The starting design was an antibody Fv directed at a DsrE/DsrF-like family protein from an unclassified Bosea. Its heavy-chain loops lay against target helices and their adjoining loops, while its light chain met a loop near the target's N terminus. All structures and binding outcomes described here were predicted from modeled complexes, not measured.

Target sequence: MTTVFKALSSAMLALAAMASPAVAGQKMLMLLSAPAAEAQAFNLVLANQVQASGHGIHMLLCGEAGDMALKTAPEAATKTVTPQGMTVRTLLEGLLNKGGTVQVCAIYLPNRKLQADALMEGVSAARPQDIATMMVDPAIKVIGQ

Starting design: VH: QVQLQESGPGLVKPSETLSLTCTVSGFSILGSAWHWVRQAPGKGLEWLGVIDAFENSKYNTPFTSRLTISVDTSKNQFSLKLSSVTAADTAVYYCARQRKYALDHWGQGTLVTVSS VL: EIVLTQSPDFQSVTPKEKVTITCRASQSVSKYLHWYQQKPDQSPKLLIKHATTLESGIPSRFSGSGSGTDFTLTINSLEAEDAATYYCQQHKAYPVTFGQGTKLEIK

Binder residues are marked heavy or light, and all others belong to the target. Numbering is sequential along each chain rather than following an antibody scheme. A script chose the mutations, and each trial was built on and compared with the best design so far.

Trial 1 combined heavy K100R and light A93S. Heavy Lys100 had shared a backbone hydrogen bond with Asn97, and light Ala93 had grazed Ala19 through Ala22. Predicted binding was reduced. Both replacements made only glancing contact, the Asn97 bond disappeared, and heavy Ala33 and heavy Tyr101 lost contacts, possibly because the bulkier arginine unsettled CDR-H3.

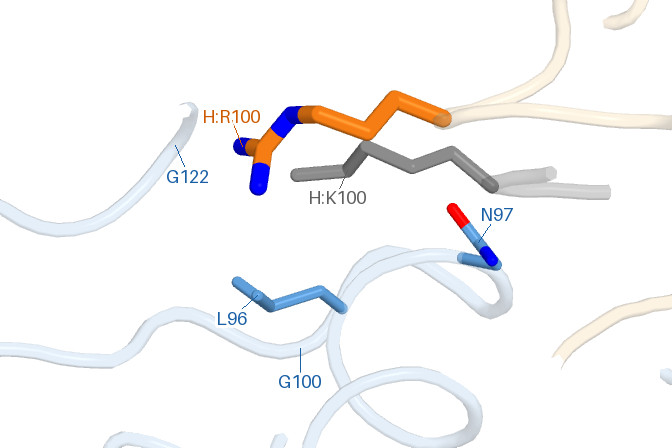
Heavy K100R beside target Leu96, Asn97, Gly100 and Gly122, with the old side chain gray, the new one orange and target residues blue. Only one of the repeated predictions is pictured each time, with dashes for its possible hydrogen bonds; the text goes by what most predictions agree on, which may be fewer bonds.

Trial 2 introduced heavy L30I, heavy S32K and light Y32W. The original residues had, respectively, packed against Met86, brushed Gly94 and Asn97, and rested on Val23. The variant ranked far worse. It could not be placed reliably, so contacts offered no explanation.

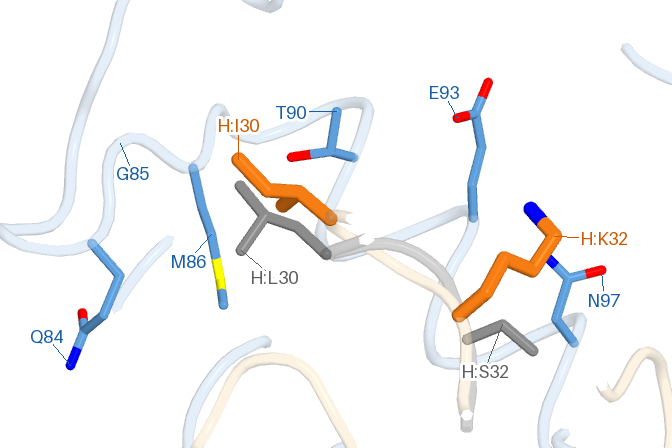
Heavy L30I and S32K near target Met86, Thr90, Glu93 and Asn97.

In trial 3, heavy F54R replaced a CDR-H2 ring nestled against Val45, Asn48, Gln49 and Met86. This mutation was predicted to impair binding severely, leaving no dependable pose. The partly nonpolar site probably accommodated a charge poorly.

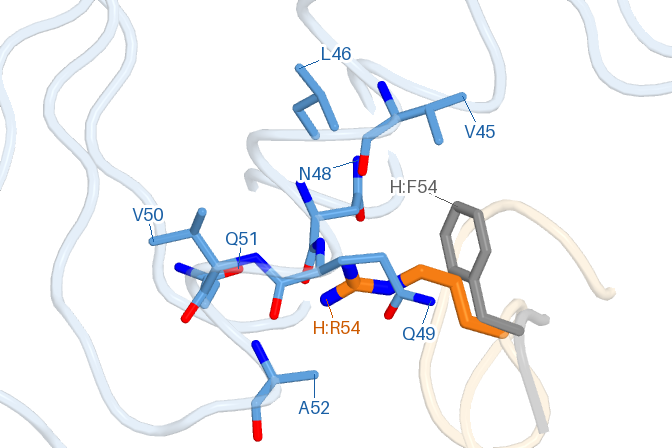
Heavy F54R, overlaid on the earlier design's pose, near target Val45, Asn48, Gln49 and Ala52.

Trial 4 changed the same ring through heavy F54Q, alongside heavy S32H and light Y94S. Heavy Ser32 had skimmed Gly94 and Asn97, while light Tyr94 had contacted Ala22 and shared a backbone hydrogen bond with Ser20. Predicted binding was greatly reduced, and the orientation became uncertain. Loss of hydrophobic packing at heavy position 54 was one possible cause.

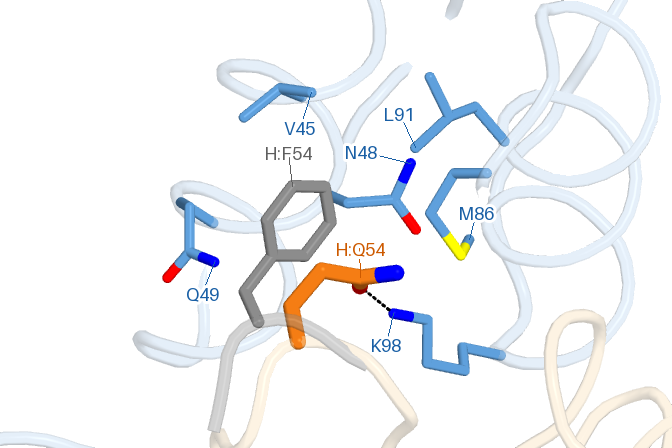
Heavy F54Q among target Val45, Asn48, Gln49 and Met86.

Trial 5 made heavy G31A, F54L and R99K. Heavy Gly31 had hydrogen-bonded through its backbone to Gly94 and Asn97, heavy Phe54 had occupied the site beside Asn48, and heavy Arg99 had formed a salt bridge with Glu121. The design ranked better, and all three mutations were carried forward. The alanine kept only the Asn97 bond, the leucine packed against Asn48 and Met86, and the lysine lay against Asn97. Heavy Leu30 reached Thr90 and heavy Lys100 bonded to the Gly100 backbone, although heavy Tyr101 lost hydrogen bonds. Leucine apparently preserved enough hydrophobic contact, but no single mutation could be credited.

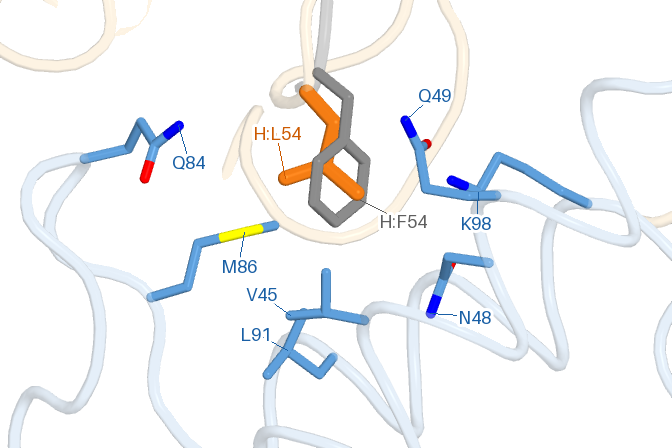
Heavy F54L among target Val45, Asn48, Gln49 and Met86.

Trial 6 paired heavy L54I with heavy N56T. The leucine had touched Asn48 and Met86, and the asparagine had hydrogen-bonded to Gln49 while resting on Ala52. The pair ranked far worse and gave no trustworthy pose. Both replacements branch close to the backbone, a shape that may have fitted poorly against this helix.

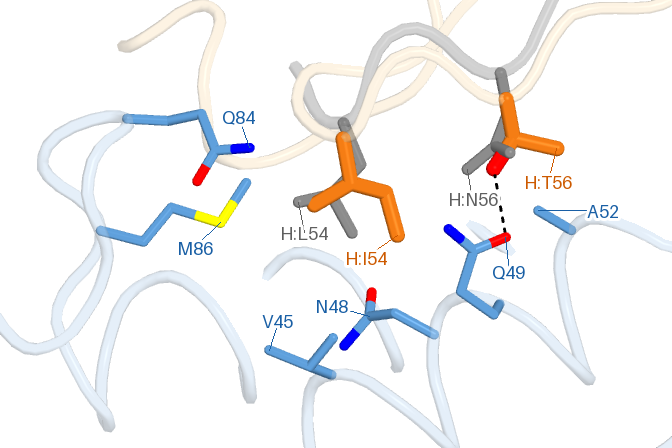
Heavy L54I and N56T near target Asn48, Gln49, Ala52 and Met86.

Trial 7 made heavy L30F in CDR-H1, where leucine had contacted Met86 and Thr90. Predicted binding was improved, and the mutation was kept. The ring spread across Gln84, Gly85 and Met86, its flat face probably suiting the backbone exposed around the glycine. The pose shifted, bringing heavy Ser28 and heavy Ala31 onto Thr90 and heavy Val50 onto Met18, at the expense of contacts with Val23.

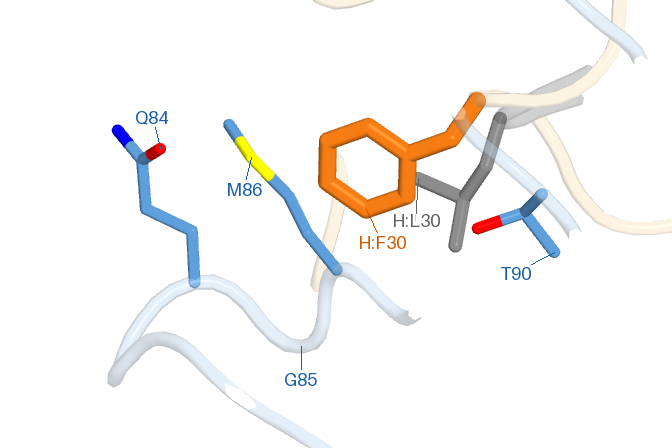
Heavy L30F beside target Gln84, Gly85, Met86 and Thr90.

In trial 8, heavy S32N and K99E replaced a serine that had grazed Gly94, Asn97 and Lys98, and a lysine that by then formed a salt bridge with Glu121. Predicted binding was sharply reduced, with no reliable placement. Repulsion between the new glutamate and Glu121 was plausible, though the asparagine may also have contributed.

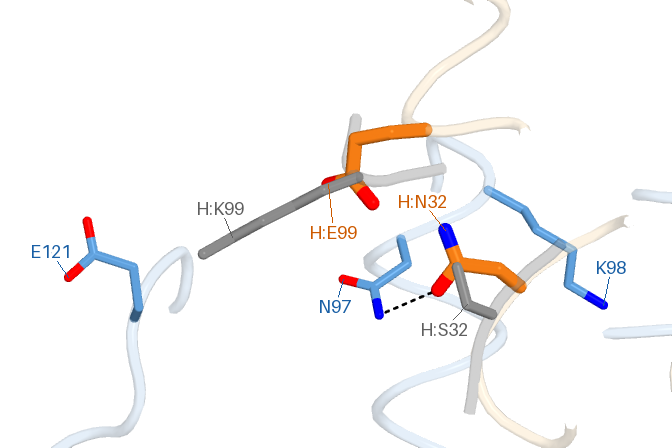
Heavy S32N and K99E with target Asn97, Lys98 and Glu121.

Trial 9 tested light K92E in CDR-L3, where lysine had touched Ala22 and bonded through its backbone to Ser20. Predicted binding was essentially unchanged, and the mutation was not adopted. Glutamate kept those contacts and added Pro21 packing and a backbone bond with Ala22, while some heavy-chain contacts were lost. Charge seemed to matter little at a position that bonded through its backbone.

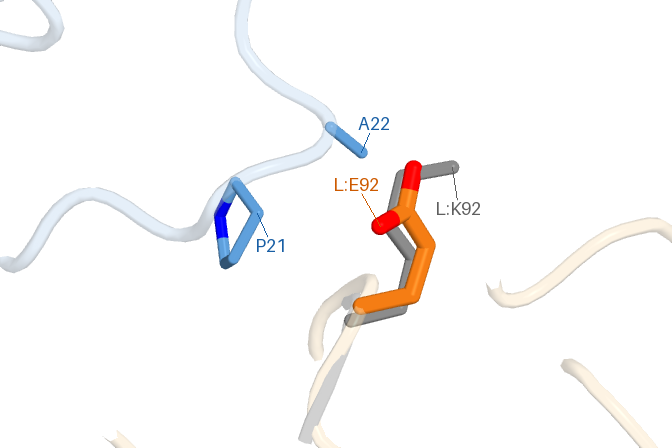
Light K92E beside target Pro21 and Ala22.

Trial 10 combined light K92L, at that same site, with heavy L54H and N56A. Heavy Leu54 had packed against Asn48, Gln49 and Met86, and heavy Asn56 had engaged Gln49 and Ala52. The variant ranked worse. The histidine retained only Asn48, and the alanine touched Met18 but lacked the Gln49 hydrogen bond. CDR-H1 also lost packing, although light Lys49 gained a salt bridge with Glu121. Light Leu92 made the same contacts as the earlier glutamate, suggesting that the cost lay in the heavy chain.

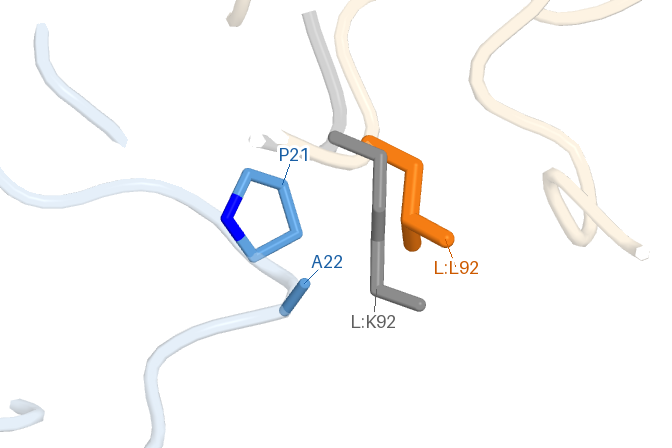
Light K92L beside target Pro21 and Ala22.

Trial 11 introduced heavy N56L, heavy Y101D and light H91I. Heavy Asn56 had met Gln49 and Ala52, heavy Tyr101 had lain against Pro21 and Gly99 while bonding to the Lys98 backbone, and light His91 had skimmed Pro21. The combination was predicted to impair binding greatly. No pose could be trusted, but removing both a hydrogen-bonding amide and an aromatic surface may have been responsible.

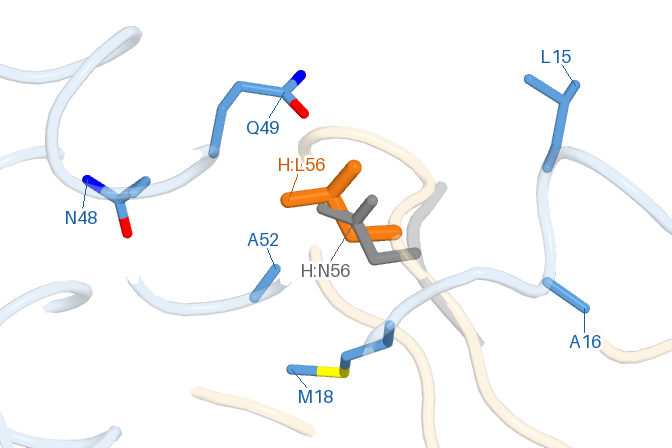
Heavy N56L near target Met18, Asn48, Gln49 and Ala52.

Trial 12 made heavy S57Y and Q98M. The serine had formed backbone hydrogen bonds with Ala16 and Met18, and the glutamine had bonded to the Asn97 backbone. This variant ranked better and became the best design so far. Tyrosine preserved the backbone bonds and added packing against Leu13 and Ala16, while methionine lay against Lys98. Heavy Lys99 regained contact with Asn97, and light Tyr94 lost a bond to Ala19. Added nonpolar contact likely helped, though the two contributions were not separated.

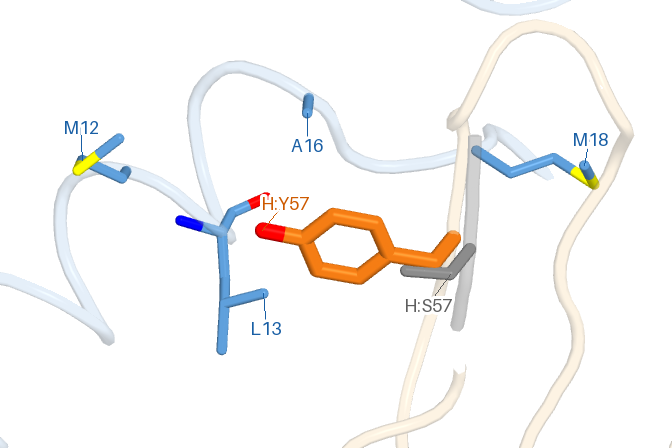
Heavy S57Y with target Met12, Leu13, Ala16 and Met18.

In trial 13, heavy F30L and M98Q restored starting residues in place of the ring spanning Gln84 to Met86 and the methionine against Lys98. Predicted binding was reduced. The leucine reached only Met86, and the glutamine scarcely met Asn97 and Lys98. The pose shifted and lost packing at Thr90 and Met18, consistent with the ring having helped to seat the heavy chain.

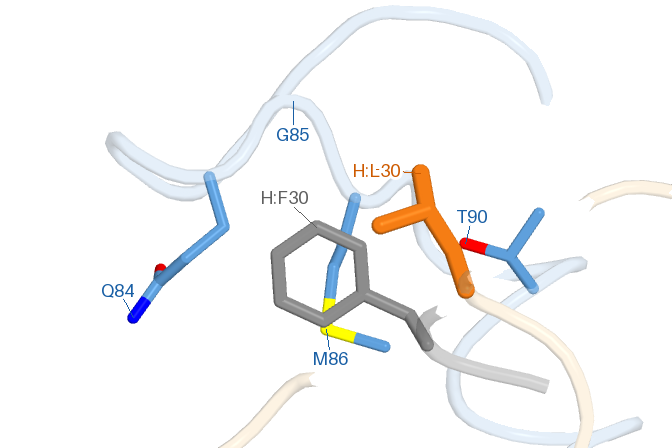
Heavy F30L beside target Gln84, Gly85, Met86 and Thr90.

Trial 14 replaced that ring through heavy F30S and added heavy S32N, where serine had brushed Gly94, Asn97 and Lys98. The design ranked far worse. Heavy Asn32 packed against and hydrogen-bonded to Asn97, but heavy Ser30 made only faint contact, and packing elsewhere at Thr90, Lys98 and Gly99 was lost. The new bond apparently could not offset these losses.

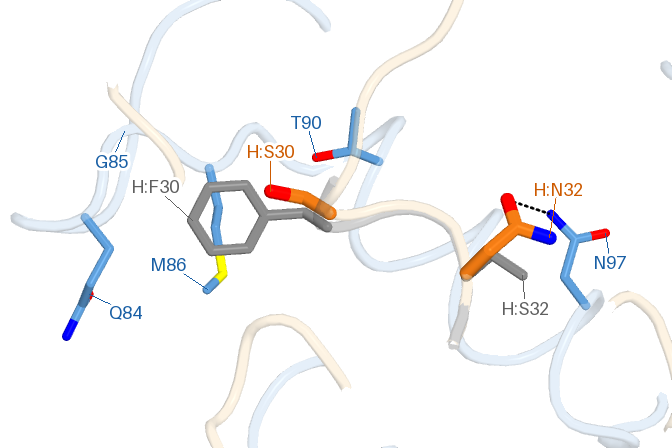
Heavy F30S and S32N near target Gln84, Met86, Thr90 and Asn97.

Trial 15 combined heavy A33E, D52F and M98L. All three original residues had contacted Lys98, heavy Asp52 through a salt bridge, and the first two had also touched Met18. Predicted binding was greatly reduced, and the complex had no well-defined arrangement. Removal of the aspartate's salt bridge and crowding around Met18 were both plausible causes.

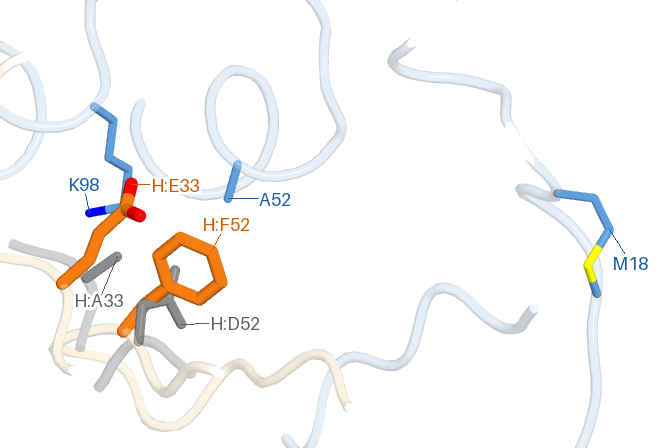
Heavy D52F and A33E with target Met18, Ala52 and Lys98.

Trial 16 made heavy I51L, L54V and Y57A in CDR-H2. The isoleucine had grazed Met18, the leucine had contacted Asn48, Gln49 and Met86, and the tyrosine ring had covered Leu13 and Ala16. The variant ranked far worse and could not be positioned with confidence. The shorter side chains at heavy positions 54 and 57 may have fallen short of their packing partners.

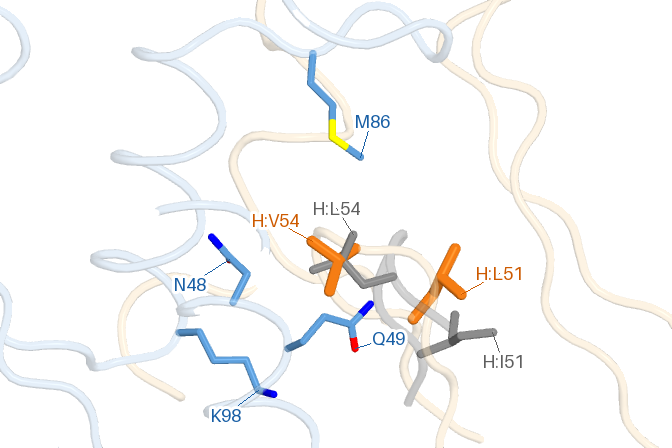
Heavy L54V and I51L near target Asn48, Gln49, Met86 and Lys98.

Trial 17 paired heavy F30D with heavy M98L, at the residues contacting Gln84 through Met86 and Lys98, respectively. These mutations were predicted to impair binding. The leucine still lay against Lys98, whereas the aspartate touched Met86 and Thr90 but missed Gln84 and Gly85. Packing elsewhere at Thr90, Met18 and Pro21 was also lost. Removal of the ring was the likelier cause.

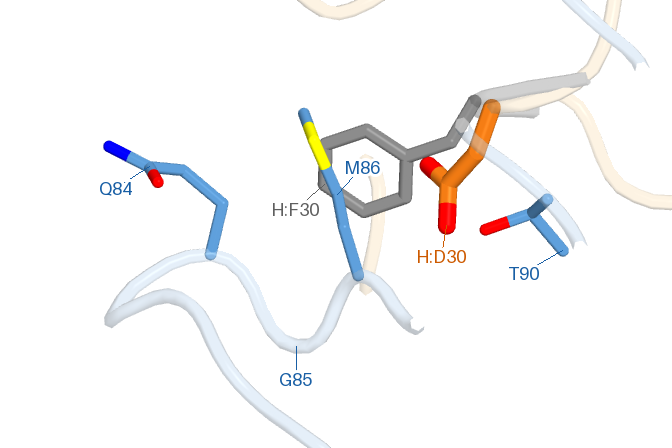
Heavy F30D beside target Gln84, Gly85, Met86 and Thr90.

The best design overall came from trial 12 and carried heavy L30F, G31A, F54L, S57Y, Q98M and R99K, with the light chain unaltered. It ranked far better than the starting design, and its interface was predicted with confidence.

Final design: VH: QVQLQESGPGLVKPSETLSLTCTVSGFSIFASAWHWVRQAPGKGLEWLGVIDALENYKYNTPFTSRLTISVDTSKNQFSLKLSSVTAADTAVYYCARMKKYALDHWGQGTLVTVSS VL: EIVLTQSPDFQSVTPKEKVTITCRASQSVSKYLHWYQQKPDQSPKLLIKHATTLESGIPSRFSGSGSGTDFTLTINSLEAEDAATYYCQQHKAYPVTFGQGTKLEIK

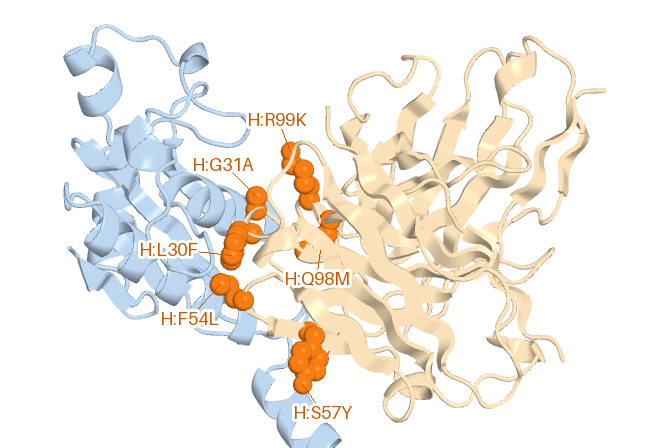
The whole final complex, with the target pale blue, the binder pale orange and side chains that differ from the start as orange spheres.

The predictions favored an interface carried mainly by the heavy chain, with hydrophobic packing around polar anchors. The clearest preference was for phenylalanine at heavy position 30, across the target's Gln84 to Met86 loop. Heavy position 54 accepted leucine or phenylalanine beside Asn48 and Met86. Combined mutations gave less direct support to heavy Tyr57 against Leu13 and Ala16, heavy Met98 against Lys98, and heavy Tyr101 against Pro21 and Gly99. The favored polar anchors were heavy Asp52 with Lys98, heavy Asn56 with Gln49, and the heavy Lys100 backbone with Asn97. Light position 92 tolerated either charge.

The predictions argued against arginine at heavy position 54 and against smaller, nonaromatic residues at heavy position 30. More tentatively, because these changes were never tested alone, they disfavored polar or beta-branched residues at heavy position 54, enlargement of heavy Ser32, and acidic residues at heavy positions 33, 99 and 101.